The target is bacterial peptide chain release factor N(5)-glutamine methyltransferase, an enzyme that methylates the proteins that end translation. The site lies mostly on helices, with some strand and loop residues, and mixes hydrophobic patches with charged side chains.

Target sequence: MYTDLIEIYHALEKNRVKDPLPELLSLIDILSQRALRKTDLSGFKEKAIRYDAAAQQRKEGVPWEYIIGEAPFLGRMFYCSSETLIPREETELLTTVALDFIKSEWKPGKKLTLIDMGTGCGNIAISLALGCQDANVLASDLSPATIAVAKKNVERHQVQRRVTLFHGDLFSPFDETYYREKIDMVVCNPPYIPTGSLQKLAPEIIGHEPREAFDAGAFGINIFRRLIKDALLFLKPGGILTFEIGAGQEKLVTRLFDKSGGYSNLAYHPDHLDRVRVISAEKLQQNGC

The binder is a 63-residue miniprotein that meets this surface with two helices.

Starting sequence: MSEEEREERRREEEQRILNEIFEIKQEFFRKSEAAASEDENLEAYRESMKRVRELERRLRELR

Co-folded model of the target and the binder:
């Protein structure tokens, strides 16, 4: 099974994959899960033949997740295609920060309404629903094709009753009168890469993943500003806004929160490499400050 | 030690690390399938990833 893992690892390096290890680990997850589900040897031989062809496509720069059609996230598998951003390990931190907050700060059994802004393949929204049985998750994305992938994943993970999909730009699909101050938490993995930094991304990302999933404009702050401003309309007093940032962006984002004046209790969540990758903030309570 | 011998030892260690990562992930999926709740699944996942990240660190150091 794993005799060729080192060859795949080195082939990824040779074909200009800047950091092949996360992608190799994703492939190992897929193979490990399929081995456990007792795919018979005849089916495995056919998959091995397609695997050799997939390795050739990978040498041509197509990400494994798109070739295979699924990607891991928080130990679960999600359908994906070139229409969606491939879930990243950094985004797992965002999701676990949200779940840990819910578990530690709010009473069990409290009915919650959450927003997953820019849901992509639905990985965050579905993981929130799986991890919190009392949550209703409103998940939005700008792309209709992306929503179609998310719908398949919602069905795959059997959370149709607790995840509702919306098509629109950020908060635009949410009726302002209906949802005003009704949301307990807004969770977002926004595009935070400044346009001038796109060339630092691995070639397989730029050439194969949808650009709008990671391009944040000339200065990389436009989406953060819109998110921070508009979430205040929808969040309950004491509600939480949490989102992923790029490494090194915490000072910039902190200034945006300070200019807003509508938040308190900013929290900075580092990844396992001590890089701040998630920021959370609480909407001020109702006393008008 | 010759450069050729050092390179071969590095490749062998890389292979051992990758094999161990694969075994950890199989162990996780067994625990995930047996989990009674998503909380149990996520706890098993976090434990497996802690082990995998240490091996990932060692793998990167070999490069």
């Amino acid at each position: 099974m794993y005799t060729d893992l080192i060859e795949i690892y080195h082939a990824l390096e040779k074909n200009r994959v800047k950091d092949p290890l996360p992608e190799l680990l994703s492939l190992i997850d897929i193979l490990s899960q399929r081995a456990l589900r007792k795919t018979d040897l005849s089916g495995f031989k056919e998959k091995a033949i397609r695997y050799d062809a997939a390795a050739q496509q990978r040498k041509e720069g197509v990400p494994w997740e798109y070739i295979i059609g699924e990607a891991p996230f928080l130990g679960r598998m999600f359908y994906c295609s070139s229409e969606t951003l491939i879930p990243r390990e950094e985004t797992e931190l965002l999701t676990t920060v949200a779940l840990d907050f819910i578990k530690s700060e709010w009473k069990p059994g409290k009915k919650l309404t959450l927003i997953d802004m820019g849901t992509g393949c639905g990985n965050i929204a579905i993981s929130l629903a799986l991890g919190c049985q009392d949550a209703n998750v409103l998940a939005s994305d700008l792309s209709p094709a992306t929503i179609a992938v998310a719908k398949k994943n919602v069905e795959r993970h059997q959370v149709q009753r607790r995840v509702t999909l919306f098509h629109g730009d950020l908060f635009s699909p949410f009726d302002e009168t209906y949802y005003r101050e009704k949301i307990d938490m807004v969770v977002c993995n926004p595009p935070y890469i400044p346009t001038g930094s796109l060339q630092k991304l691995a070639p397989e990302i730029i050439g194969h993943e949808p650009r709008e999933a990671f391009d944040a404009g000339a200065f990389g702050i436009n989406i953060f500003r819109r998110l921070i401003k508009d979430a205040l309309l929808f969040l309950k007093p004491g509600g939480i806004l949490t989102f992923e940032i790029g490494a090194g962006q915490e000072k910039l984002v902190t200034r945006l929160f300070d200019k807003s004046g509508g938040y308190s209790n900013l929290a900075y969540h580092p990844d396992h490499l001590d890089r701040v990758r998630v920021i959370s903030a609480e909407k001020l309570q109702q006393n008008g400050c | 030690m010759s450069e050729e011998e050092r390179e071969e030892r590095r490749r062998e260690e890389e292979q051992r690390i990758l094999n161990e990562i694969f075994e950890i992930k199989q162990e996780f999926f067994r625990k995930s399938e047996a989990a009674a709740s998503e909380d149990e699944n996520l706890e098993a996942y976090r434990e497996s990833m802690k082990r995998v990240r240490e091996l990932e660190r060692r793998l990167r150091e070999l490069r």

Every complex described here is a computed model, and every outcome is a prediction rather than a measurement. Each mutant is made from, and compared with, the working design, meaning the best one so far.

## Mutant 1: Q26Y

Gln26, on the binder's first helix, rests against target Ser32. With tyrosine there, the mutant is expected to be a much weaker binder. No reliable bound arrangement emerges, so contacts cannot explain the result, and the mutation is dropped.

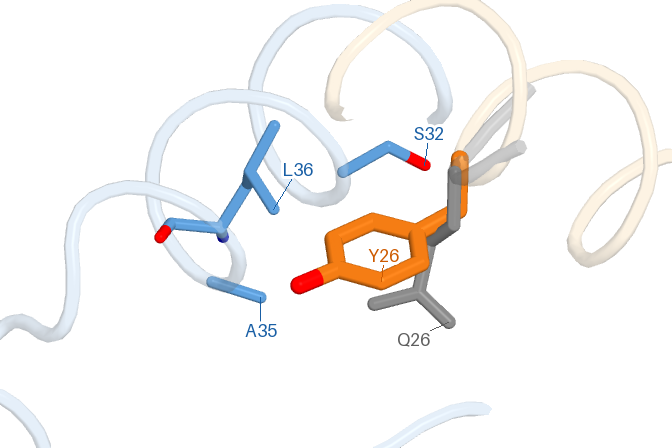
Q26Y overlaid on the earlier design's pose, with the old side chain in gray, the new one in orange, and target Ser32, Ala35 and Leu36 in blue. Throughout, dashed lines are the polar contacts of just the one model drawn; some don't hold up in repeat predictions, and the text doesn't count them.

## Mutant 2: N41P

Asn41, on the binder's second helix, only grazes target Leu74 and Arg76. Proline is computed to be unfavorable and is not kept. It still brushes Arg76, while the distant hydrogen bond from binder Glu14 to target His10 disappears. Proline restricts the backbone and lacks an amide hydrogen, so it may disturb how the helices sit.

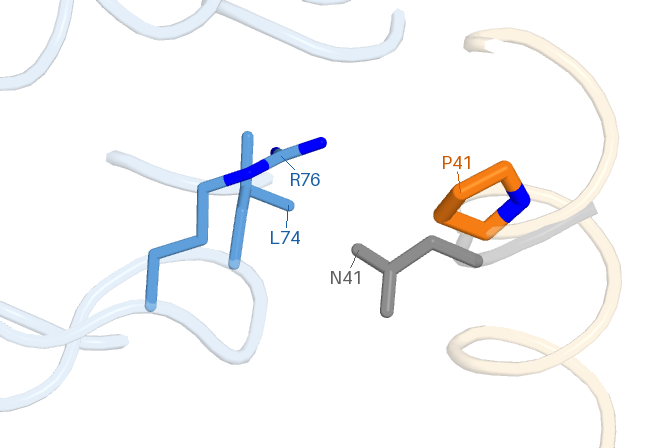
N41P beside target Leu74 and Arg76.

## Mutant 3: F28W, E38L and R63E

Binder Phe28 lies against target Gly75. Binder Glu38 forms a salt bridge with target Arg76 and touches Leu130 and Gly131, while binder Arg63 pairs with target Glu13 and leans on Tyr9.

The modelled interaction gets much weaker, and all three mutations are discarded. The binder can no longer be placed with confidence. Removing two salt bridges is a plausible cause, though no single mutation can be blamed.

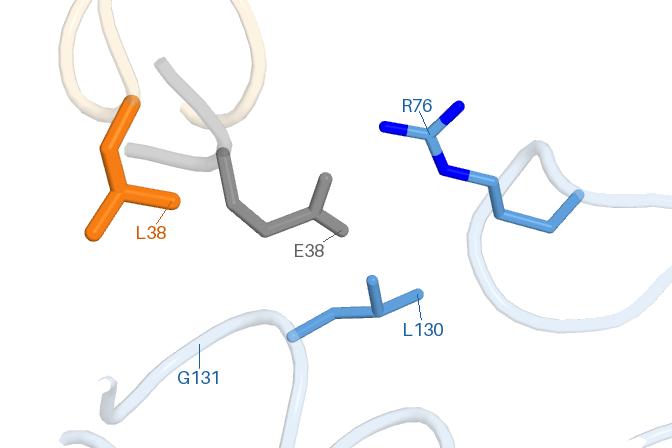
E38L overlaid on the earlier design's pose, with target Arg76, Leu130 and Gly131.

## Mutant 4: E38I

Here binder Glu38, the partner of target Arg76, changes alone. Isoleucine is predicted to be harmful, so glutamate stays. The binder shifts, and Ile38 meets target Leu99 and Gly131. This hydrophobic contact apparently fails to make up for the lost charge pair.

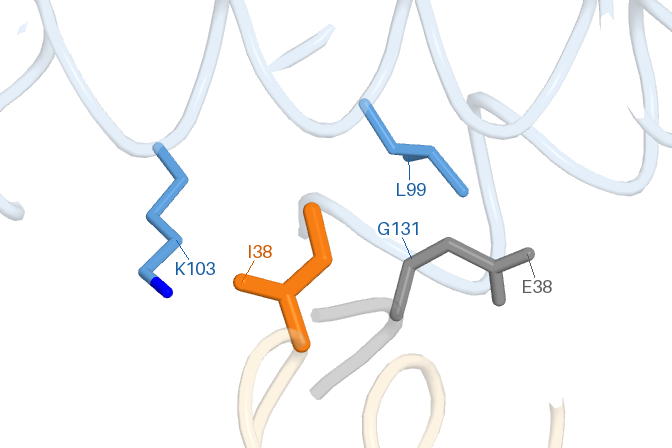
E38I near target Leu99, Lys103 and Gly131, with the old binder overlaid on the new pose.

## Mutant 5: R63W

Arg63, the binder's terminal residue, contacts target Tyr9 and forms a salt bridge with Glu13. Tryptophan is predicted to be harmless, but offers no clear gain and is not adopted. Its ring lies against target Tyr9 and Leu21, so added nonpolar contact may roughly offset the missing bridge.

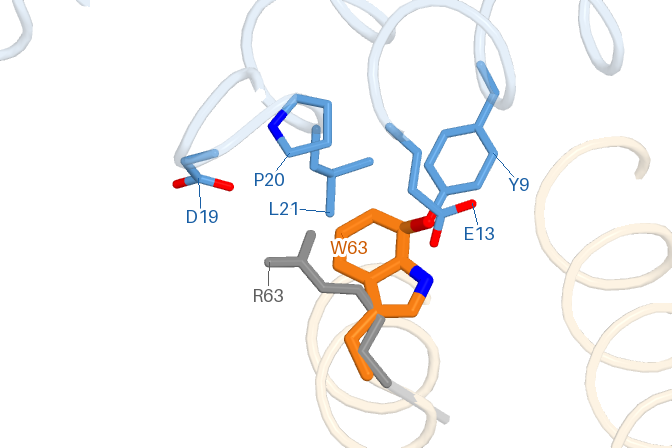
R63W among target Tyr9, Glu13, Asp19, Pro20 and Leu21.

## Mutant 6: R53H

On the second helix, binder Arg53 makes a salt bridge with target Glu89 and touches His272. The histidine mutant is expected to be a stronger binder and becomes the working design. His53 hydrogen-bonds to Glu89 and sits against both target residues. A shorter, less flexible side chain may hold the same partners while giving up less freedom of motion.

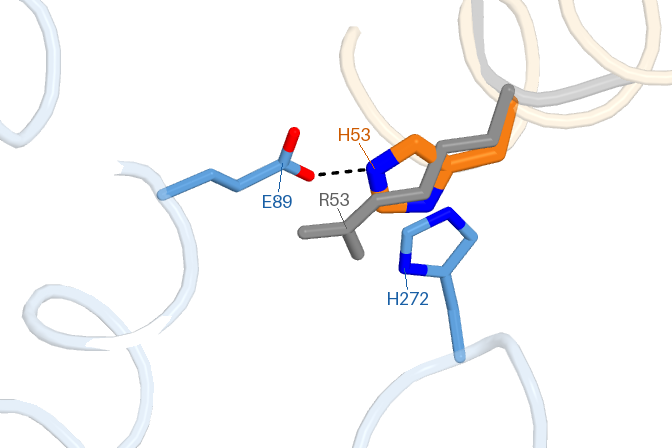
R53H with target Glu89 and His272.

## Mutant 7: Q15S

Binder Gln15, on the first helix, lies against target Ile6. Shortening it to serine leaves the modelled interaction about the same. Ser15 still reaches Ile6, suggesting that this contact does not need a long side chain. The working design keeps Gln15.

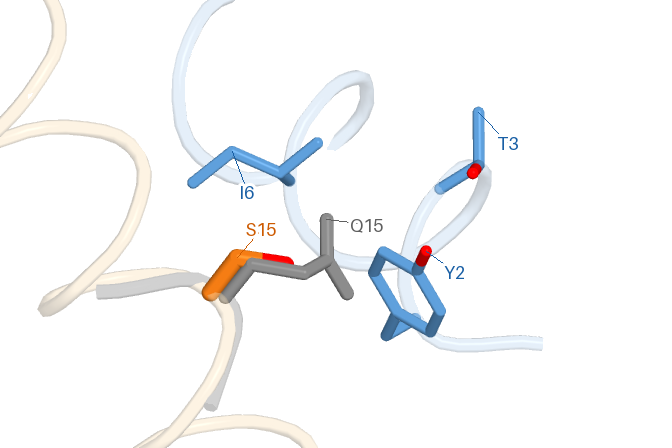
Q15S near target Tyr2, Thr3 and Ile6.

## Mutant 8: N19H, F29R and H53R

Binder Asn19 touches target Tyr2, and binder Phe29 spans target Asp29, Ser32, Gln33 and Leu36. The third mutation returns binder His53, beside target Glu89 and His272, to arginine.

The combination is computed to be neutral and is not carried forward. His19 keeps the Tyr2 contact, Arg29 touches only Gln33, and Arg53 regains its salt bridge. Since histidine was favored at 53, the other changes may offset the reversal, but their effects cannot be separated.

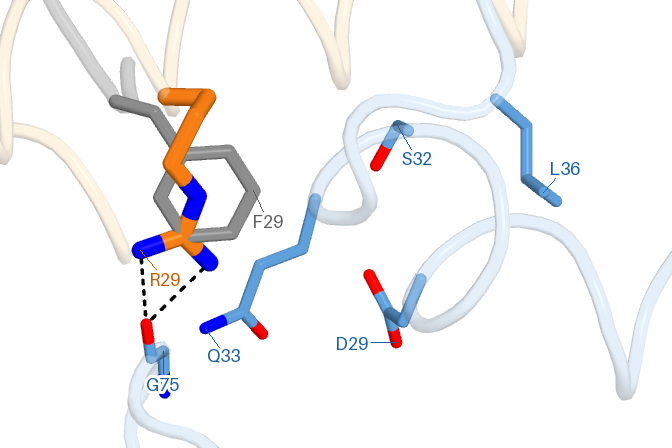
F29R with target Asp29, Ser32, Gln33, Leu36 and Gly75.

## Mutant 9: N19D

This mutation puts a negative charge on the first helix, where binder Asn19 meets target Tyr2. Predicted binding is essentially unchanged, and Asn19 stays. Asp19 makes no lasting contact with the target, which suggests that the original contact contributes little.

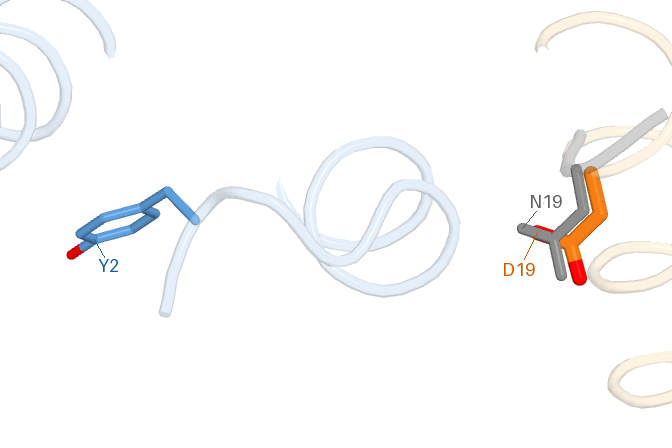
N19D beside target Tyr2.

## Mutant 10: F29H

Binder Phe29, on the first helix, covers a largely polar patch formed by target Asp29, Ser32, Gln33 and Leu36. Histidine is predicted to be helpful and joins the working design. His29 hydrogen-bonds to both the side chain and the backbone of target Asp29 while staying against Gln33. It probably suits this patch because it keeps a flat ring and adds polar atoms that phenylalanine lacks.

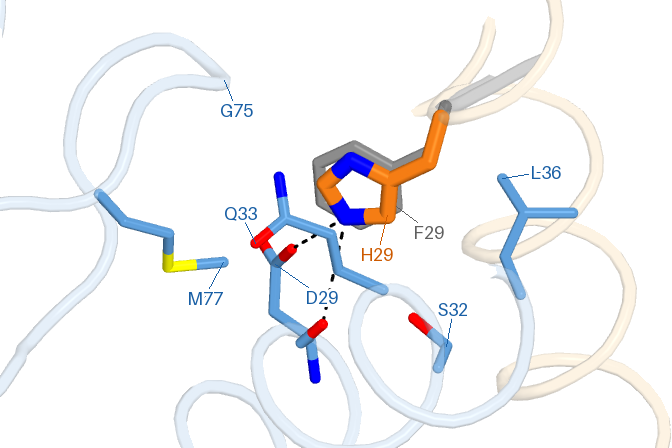
F29H among target Asp29, Ser32, Gln33, Leu36, Gly75 and Met77.

## Mutant 11: R60Y

Near the end of the second helix, binder Arg60 forms a salt bridge with target Asp19 and rests on Leu21. Tyrosine is computed to be highly unfavorable and is rejected. Tyr60 only skims target Pro22 and Leu25, and binder Glu14 and Gln15 lose their hydrogen bonds to the target. The charge pair likely helps anchor this end of the binder.

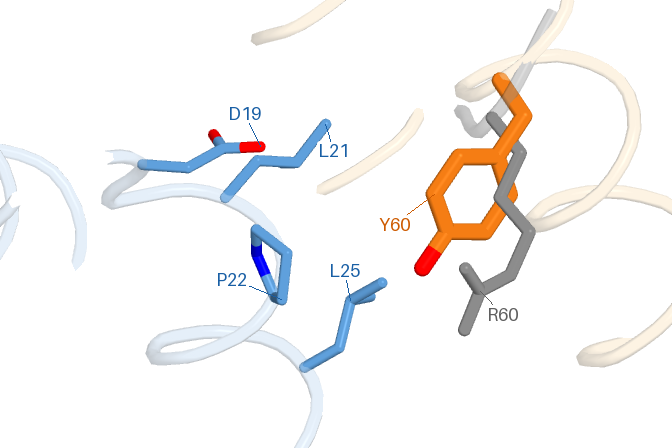
R60Y near target Asp19, Leu21, Pro22 and Leu25.

## Mutant 12: K25E

Binder Lys25, on the first helix, makes a salt bridge with target Asp29. When its charge is reversed, the modelled interaction gets far weaker, so lysine is retained. There is no dependable pose to inspect, but replacing attraction with repulsion between two carboxylates is the likely cause.

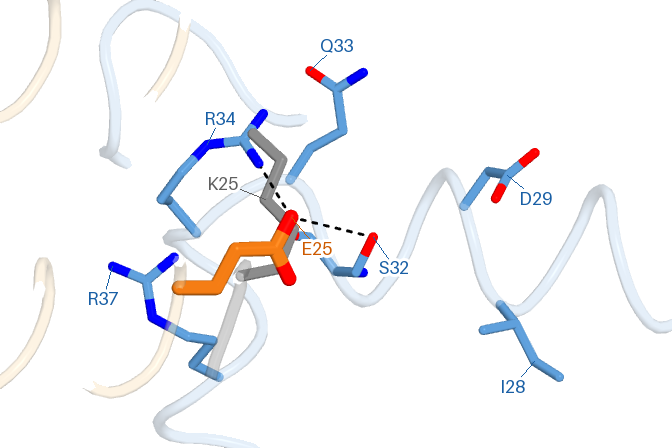
K25E overlaid on the earlier design's pose, with target Ile28, Asp29, Ser32, Gln33, Arg34 and Arg37.

## Mutant 13: E14N, Q26I and R63E

Binder Glu14 hydrogen-bonds to target His10, touches Tyr9 and lies near the like-charged Glu13. Binder Gln26 lightly brushes target Ser32, Ala35 and Leu36, and binder Arg63 pairs with target Glu13.

This mutant is expected to be a far weaker binder and is set aside. The pose moves, Asn14 and Glu63 have no steady partners, and Ile26 scarcely reaches Ser32. Both mutants containing R63E fare badly, consistent with repulsion from Glu13, but neither isolates that mutation.

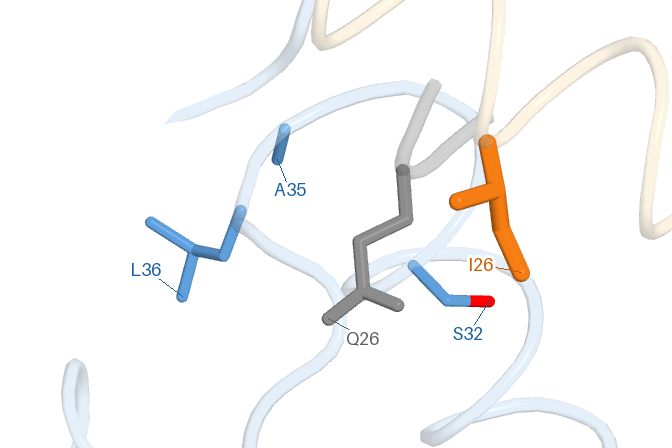
Q26I with target Ser32, Ala35 and Leu36.

## Mutant 14: Q26Y, R46Y and M49Q

Binder Gln26 has only glancing contact with target Ser32, Ala35 and Leu36. On the second helix, binder Arg46 forms a salt bridge with target Asp100, and binder Met49 just reaches target Glu89.

Together the mutations are computed to be favorable, and all three are kept. Tyr26 settles against Ser32, Ala35 and Leu36. Tyr46 trades the salt bridge for contact with target Leu74 and Thr96, hydrogen-bonding to the latter, and Gln49 hydrogen-bonds to Glu89.

Closer packing and new hydrogen bonds may both contribute, but no one mutation can take the credit. Q26Y alone is predicted to be very harmful in the starting design, so its effect seems to depend on the rest of the binder.

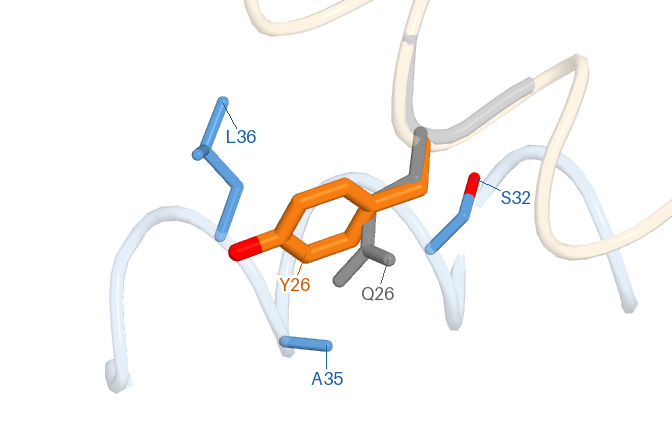
Q26Y beside target Ser32, Ala35 and Leu36.

## The resulting design

The best design overall carries Q26Y, F29H, R46Y, M49Q and R53H, and is expected to be a much stronger binder than the start. Its interface is modelled with confidence.

Final sequence: MSEEEREERRREEEQRILNEIFEIKYEFHRKSEAAASEDENLEAYYESQKRVHELERRLRELR

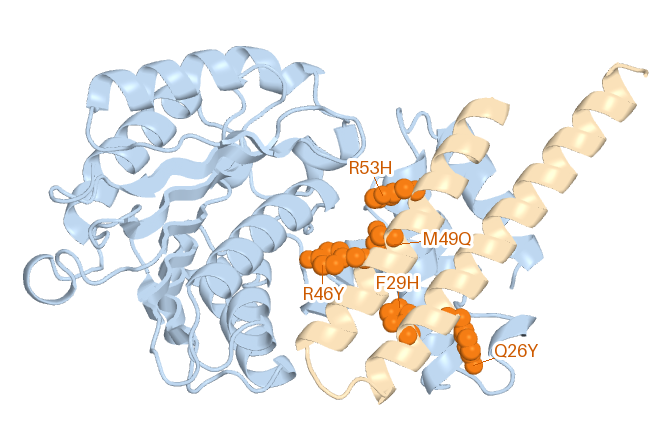
The whole final complex, with the target in pale blue, the binder in pale orange, and side chains that differ from the start as orange spheres.

## What this target wants

The predictions favor a hydrophobic core supported by matched charges. Binder Leu18, Ile21 and Phe22 cover the patch around target Leu5, Leu24, Leu25 and Ile28, although no mutant tests them. Single mutations argue for keeping binder Lys25 opposite target Asp29, binder Arg60 opposite target Asp19, and binder Glu38 opposite target Arg76.

Compact hydrogen-bonding rings are favored at binder positions 29 and 53, where histidines meet target Asp29 and Glu89. Binder Tyr26, Tyr46 and Gln49 are supported only as a group. Positions 15 and 19 tolerate the polar replacements tried, and position 63 accepts arginine or tryptophan.

The models advise against reversing the charge at binder position 25, replacing the charges at 38 or 60 with bulky neutral groups, and placing proline at 41. Glutamate at 63 is suspect, and tyrosine at 26 should not be assumed to carry over to another sequence background.